Student: How does a binder hold a patch rich in proline and glycine, with few large side chains to grip? That is the problem on this face of RidA, an enamine deaminase from Actinomycetes.

The target sequence is: MRRINPEGVFAPPGISQVVTATGTMVFLSGQVAWGAQGDHAAQAGQIAENITIALSAVGATWDDVVKETIWVVDYRPELLPGIVGALRRGSPPASTLVAVPALFAPGYLIEVEIVAMI

The starting 93-residue minibinder is: SKQRDKQILDVLKPYAKYLVDNGPGDPKAAELFRQAVESTRRAGVSADLSAQALADQVNDNNVEDEDAKQFIAQSLADQFGPEAGEKFLRLLN

Co-folded model of the target and the binder:
Amino acid sequence: MRRINPEGVFAPPGISQVVTATGTMVFLSGQVAWGAQGDHAAQAGQIAENITIALSAVGATWDDVVKETIWVVDYRPELLPGIVGALRRGSPPASTLVAVPALFAPGYLIEVEIVAMI
Amino acid sequence: SKQRDKQILDVLKPYAKYLVDNGPGDPKAAELFRQAVESTRRAGVSADLSAQALADQVNDNNVEDEDAKQFIAQSLADQFGPEAGEKFLRLLN
């Protein structure tokens, strides 16, 4: 697996602009903080625990993550470091963060989609 | 460009706030802030603009944590050289 931040492309903290990998693809369902309790950082922390468990089911770790997509309700730029900090449990993946009007149900602030490679 | 530099510095400032809020002893806040300063340098934003933006963030939020201020100064010095850290410290209230 290679993780590359090419010259000339700004790389915000905690991400890789380019990731290459070969092997078996691992797709996780989108993860939410079931119960919808706490603020953005608290929900991101619970999601990270759920992702750890799901990755372990196939012997994967956070270092095997190649791509994350982060869907955020009520996004503000000051939330970014807390969300990134909660989700960075290994080598930095390719990452997309977008604001959305709503998730599955009221109270859910974050959903995270993970692709890993083993 | 000045607009590109401003947009990059607008990413750096939240990571400075996160560092201050969690303290430089928080390994994750410390590492993310160091990465933000490195990324700012690699993007070609000048030492002077970076030091000024971080000093503005500290002054505007009335940060009193001396360990956080020294960590910011050292992070600037590591990426841009000691003069950047010294400039940051001189710009503080």

Tutor: Such a surface offers small nonpolar rings to cover and backbone groups to hydrogen-bond with. The binder's first two helices meet a target loop carrying Phe10 and Pro13, and a target helix carrying Pro81. All structures and binding effects here are computed estimates, untested by experiment.

Student: Is swapping the binder's alanine 36 to leucine deleterious to binding?

Tutor: Yes, it is predicted to be deleterious. Ala36, in the second helix, rests against the target's Pro13. Leucine also reaches target Phe10, and binder Arg42 gains a backbone hydrogen bond to target Gly8. Added contacts don't explain a loss, though the larger side chain may crowd the loop.

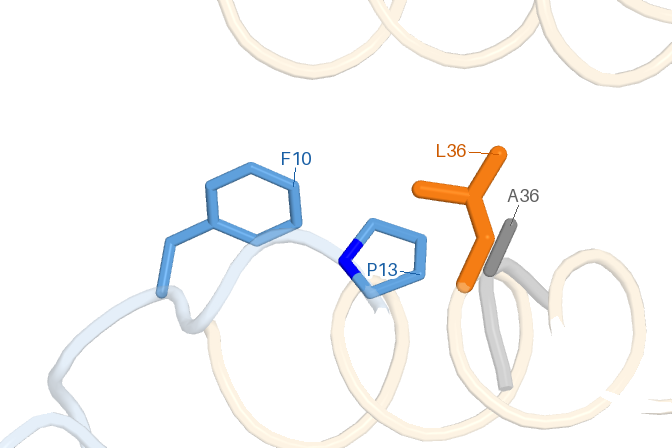
Alanine 36 to leucine beside Phe10 and Pro13, with the old side chain gray, the new one orange and target residues blue. The close-ups each come from a single predicted structure, whose polar contacts are dashed; the text counts only contacts that most of the models share.

Student: Is binding worse or better with isoleucine 8 to arginine?

Tutor: Worse, in the model. Both side chains reach from the first helix to the target's Phe10, but a charged one is probably a poorer partner for that ring. Binder Lys28 and Arg42 also lose hydrogen bonds to the target backbone.

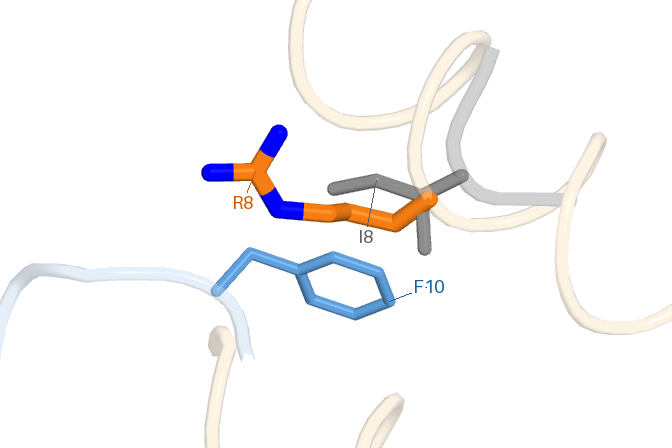
Isoleucine 8 to arginine, with target Phe10.

Student: How does the glutamine 35 to glutamate mutant fare?

Tutor: It is predicted to fare better, and becomes the best design so far. Both residues lie against the target's Pro13 and hydrogen-bond to its Gly14 backbone, so the contacts don't explain the gain. A carboxylate may simply be the stronger hydrogen-bond acceptor.

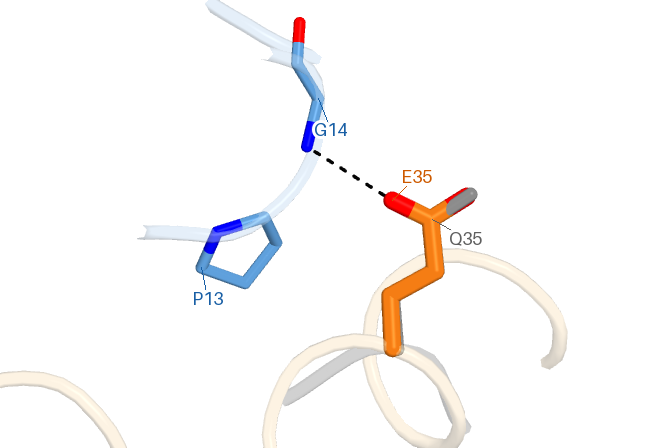
Glutamine 35 to glutamate, with target Pro13 and Gly14.

Student: With Glu35 carried forward, does valine 11 to tyrosine hurt or help?

Tutor: It hurts predicted binding, so valine stays. From the first helix, Val11 touches the target's Phe10, while tyrosine extends to Pro12, Pro13 and Leu80 as well. Touching more need not mean fitting better, and the ring may be too bulky here.

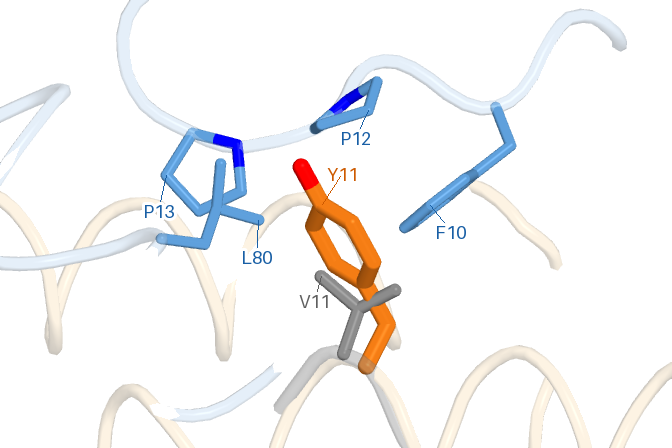
Valine 11 to tyrosine, with target Phe10, Pro12, Pro13 and Leu80.

Student: Does alanine 43 to proline enhance affinity?

Tutor: No, expected affinity is greatly diminished. Ala43 sits against the target's Phe10, and with proline the model finds no reliable binding arrangement. Proline lacks the backbone NH used in helical hydrogen bonding, so it probably distorts this part of the second helix.

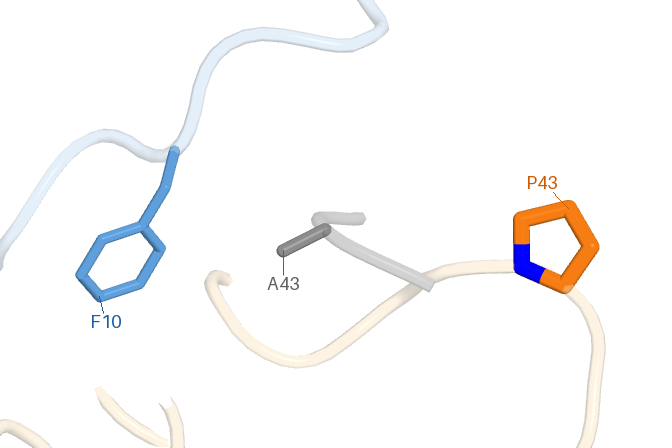
Alanine 43 to proline, overlaid on the earlier design's pose, with target Phe10.

Student: Does arginine 42 to lysine weaken or strengthen the grip?

Tutor: Neither; the predicted grip is essentially unchanged, and arginine stays. From the second helix, Arg42 hydrogen-bonds to the target's Asn5 backbone and forms a salt bridge with its Glu7. Lysine keeps the charge but makes no lasting contact, suggesting that those links add little.

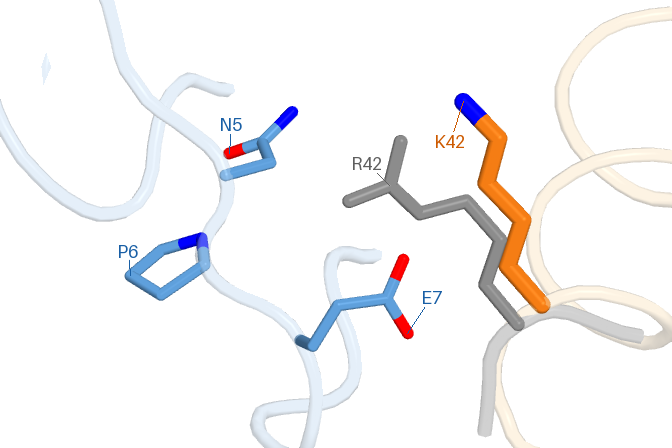
Arginine 42 to lysine, with target Asn5, Pro6 and Glu7.

Student: Is tyrosine 15 to tryptophan detrimental?

Tutor: No, it is predicted to be neutral, and tyrosine is kept. Tyr15, in the first helix, bridges the target's Pro13, Leu80 and Pro81. Tryptophan trades Leu80 for Val84 but still covers both prolines, which plausibly suit either aromatic face. Binder Lys28 also comes near the like-charged target Arg89.

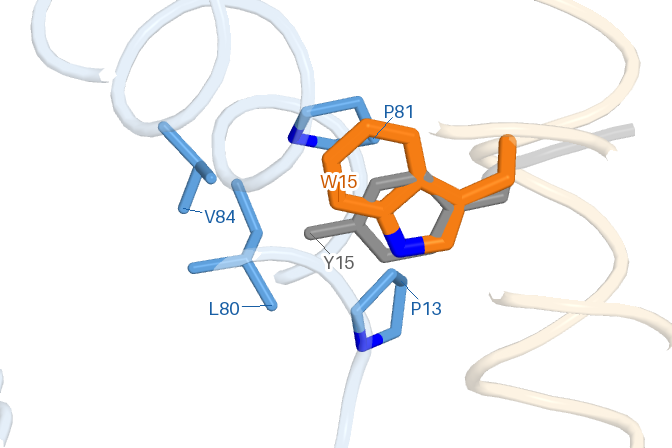
Tyrosine 15 to tryptophan, with target Pro13, Leu80, Pro81 and Val84.

Student: Is binding worse or better with glutamate 35 to methionine?

Tutor: Worse, by prediction. Methionine still lies against the target's Pro13 but loses the hydrogen bond to its Gly14 backbone. Glutamine and glutamate both make that bond, so this position appears to need a polar tip.

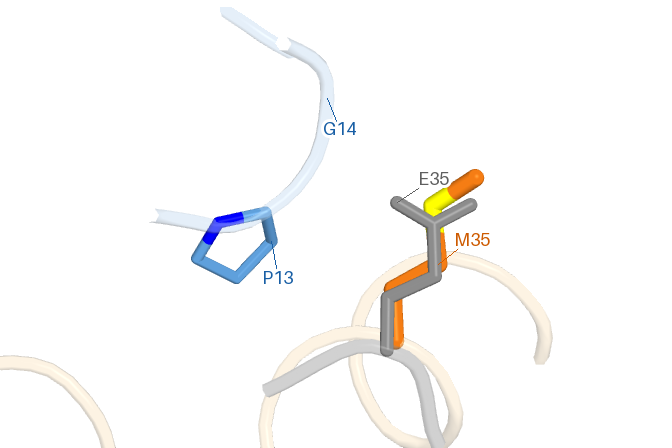
Glutamate 35 to methionine, with target Pro13 and Gly14.

Student: How does tyrosine 15 to leucine compare with the best design so far?

Tutor: It fares far worse in the model, which can no longer place the binder with confidence. Leucine is nonpolar, but it lacks the broad, flat face that tyrosine and tryptophan lay across the target's Pro13 and Pro81. Shape probably matters as well as hydrophobicity.

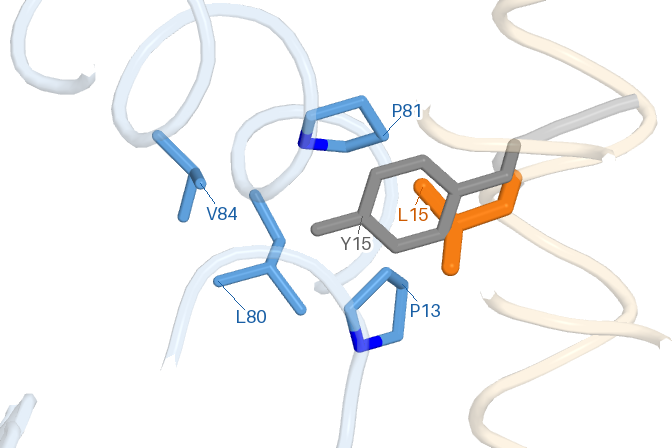
Tyrosine 15 to leucine, with target Pro13, Leu80, Pro81 and Val84.

Student: Does the binder's phenylalanine 88 to tyrosine hurt or help?

Tutor: Neither, as modelled, so the swap is not kept. The position is in the fifth helix, where neither ring steadily touches the target, and the added hydroxyl finds no partner across the interface.

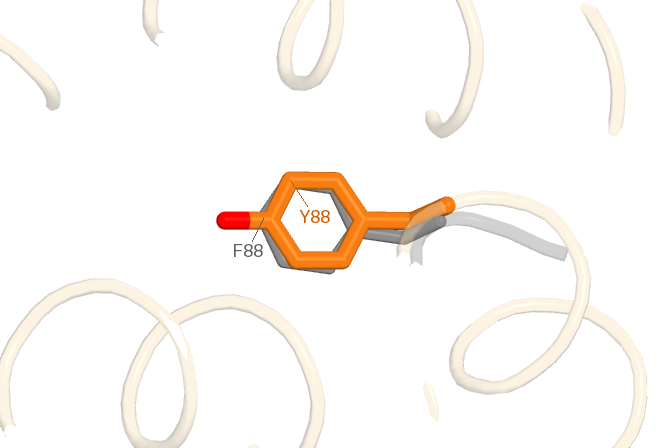
Phenylalanine 88 to tyrosine, with no target residue close enough to draw.

Student: Does the tyrosine 18 to valine mutant show enhanced affinity?

Tutor: No, predicted affinity falls sharply. Tyr18, in the first helix, covers the target's Pro81 and Gly82, whereas valine reaches only Pro81. Glycine leaves the target's helix backbone open to a flat ring, and valine is probably too short to cover it.

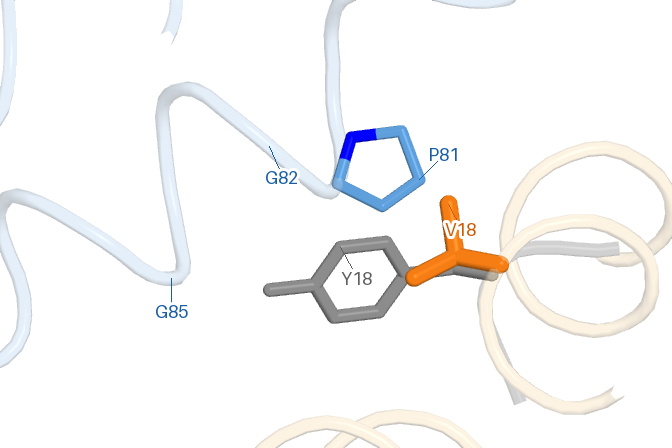
Tyrosine 18 to valine, with target Pro81, Gly82 and Gly85.

Student: Does tyrosine 15 to lysine weaken or strengthen the hold?

Tutor: It is expected to weaken it greatly, and no dependable docking emerges. A flexible, charged chain replaces the ring among the target's nonpolar Pro13, Leu80 and Pro81. Together with the leucine and tryptophan mutants, this suggests a need for an aromatic residue.

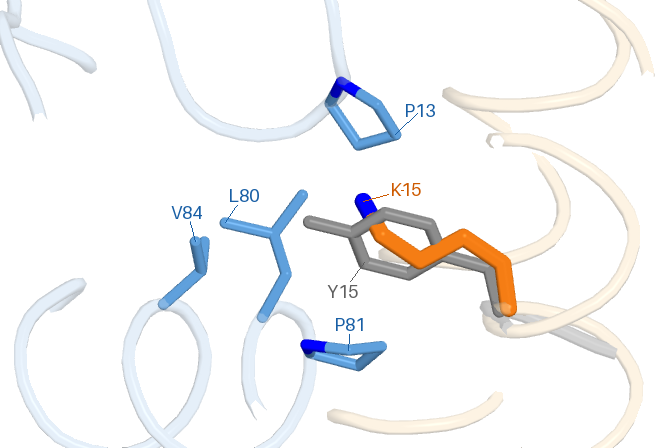
Tyrosine 15 to lysine, overlaid on the earlier design's pose, with target Pro13, Leu80, Pro81 and Val84.

Student: Is proline 14 to leucine deleterious?

Tutor: No, it is predicted to be advantageous, and it joins Glu35 in the best design so far. In the first helix, Pro14 touches only the target's Pro81, while leucine also reaches Pro77 and Glu78. Binder Glu31 and Glu35 now form salt bridges with target Arg88. In exchange, binder Tyr15 leaves target Leu80, and binder Lys28 gives up target Gly85 and Arg88 and approaches the like-charged Arg89. Wider packing, a more regular helix and the new charge pairs could all contribute.

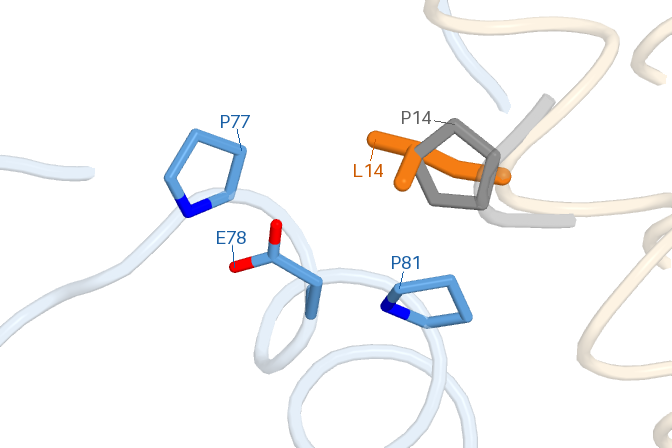
Proline 14 to leucine, with target Pro77, Glu78 and Pro81.

Student: With Leu14 in place, is binding worse or better with arginine 42 to lysine?

Tutor: Neither; the prediction is about the same, and arginine remains. Here Arg42 engages the target's Asn5, Glu7 and Gly8, while lysine holds none of them steadily. Again, these links look dispensable, perhaps because water competes for them.

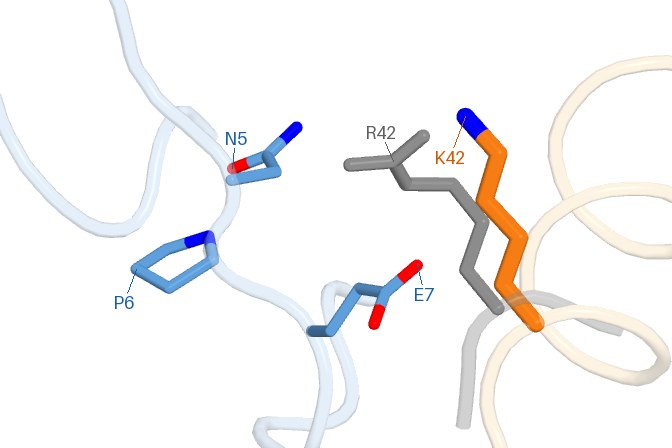
Arginine 42 to lysine, with target Asn5, Pro6 and Glu7.

Student: How does the leucine 54 to alanine mutant fare?

Tutor: About equally in the model, so leucine stays. This third-helix position has no lasting target contact with either side chain, so trimming it removes nothing from the interface.

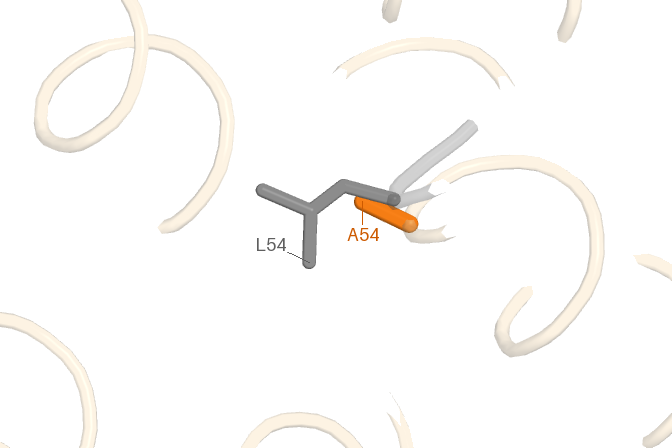
Leucine 54 to alanine, with no target residue near enough to show.

Student: Does lysine 87 to alanine hurt or help?

Tutor: Neither, by prediction, and lysine is retained. Neither residue engages the target from this spot in the fifth helix, so the charge seems to matter little to binding.

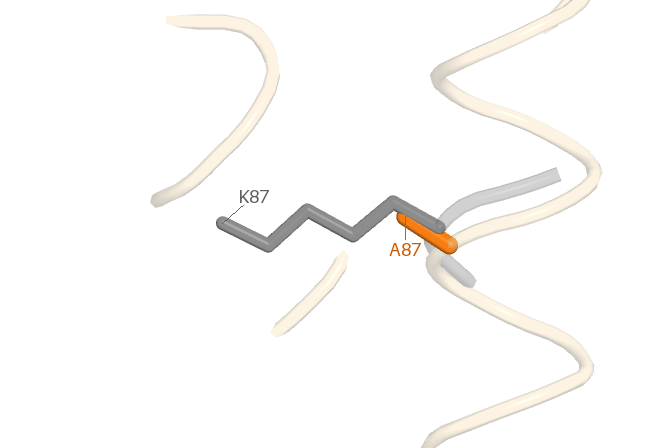
Lysine 87 to alanine, with no target residue within drawing range.

Student: Does glutamate 31 to tryptophan enhance affinity?

Tutor: No, modelled affinity is diminished. Tryptophan, in the second helix, touches the target's Gly14, Arg88 and Pro92 but gives up glutamate's salt bridge with Arg88. Binder Glu35 loses its bridge too, and binder Leu32 leaves target Val84, although binder Lys28 regains target Gly85. The new packing apparently cannot repay those losses.

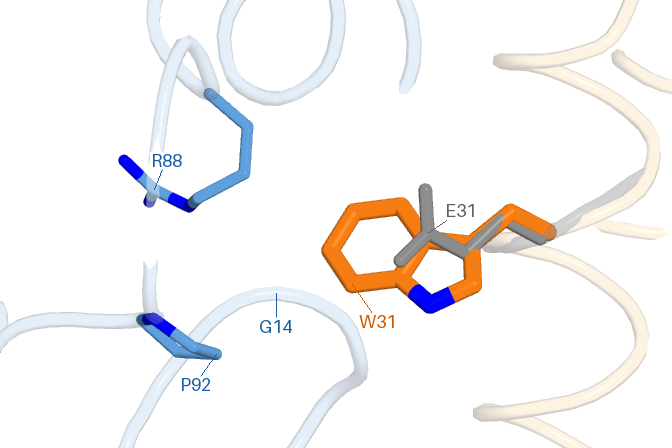
Glutamate 31 to tryptophan, with target Gly14, Arg88 and Pro92.

Student: Does leucine 32 to asparagine weaken or strengthen the grip?

Tutor: It greatly weakens the predicted grip. Leu32, in the second helix, nestles against the target's Val84, while the shorter, polar asparagine only grazes Pro13, Pro81 and Gly85. Binder Leu14 loses target Pro81, and the salt bridges to target Arg88 vanish. Leucine probably steadies this whole region.

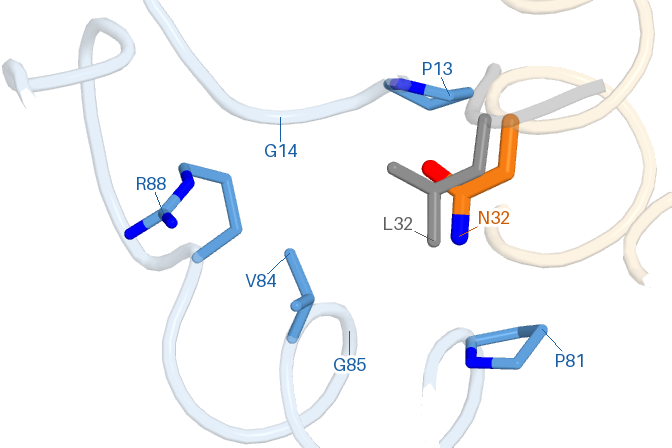
Leucine 32 to asparagine, with target Pro13, Gly14, Pro81, Val84, Gly85 and Arg88.

Student: Which design is best overall?

Tutor: The one combining glutamine 35 to glutamate with proline 14 to leucine. It is predicted to bind far better than the start, with a confidently modelled interface.

Its sequence is: SKQRDKQILDVLKLYAKYLVDNGPGDPKAAELFREAVESTRRAGVSADLSAQALADQVNDNNVEDEDAKQFIAQSLADQFGPEAGEKFLRLLN

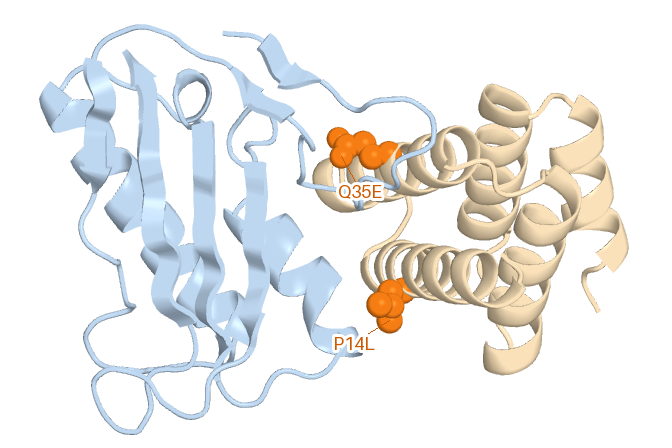
The final complex, with the target pale blue, the binder pale orange and the changed side chains as orange spheres.

Student: What does this target want from a binder?

Tutor: The predictions favor aromatic rings at binder positions 15 and 18, covering the target's Pro13, Pro81 and Gly82. They favor leucine at 14 along the target helix, leucine at 32 against target Val84, and glutamates at 31 and 35 facing target Arg88. Around the target's Phe10 and Pro13, they favor the modest nonpolar side chains of binder Ile8, Val11, Ala36 and Ala43. Binder position 42 tolerates lysine, and the swaps at 54, 87 and 88 change little.

They disfavor extra bulk at binder positions 11 and 36, positive charge at 8 and 15, polarity at 32 and proline at 43. They also argue against removing the rings at 15 and 18, or trading either glutamate for a nonpolar side chain.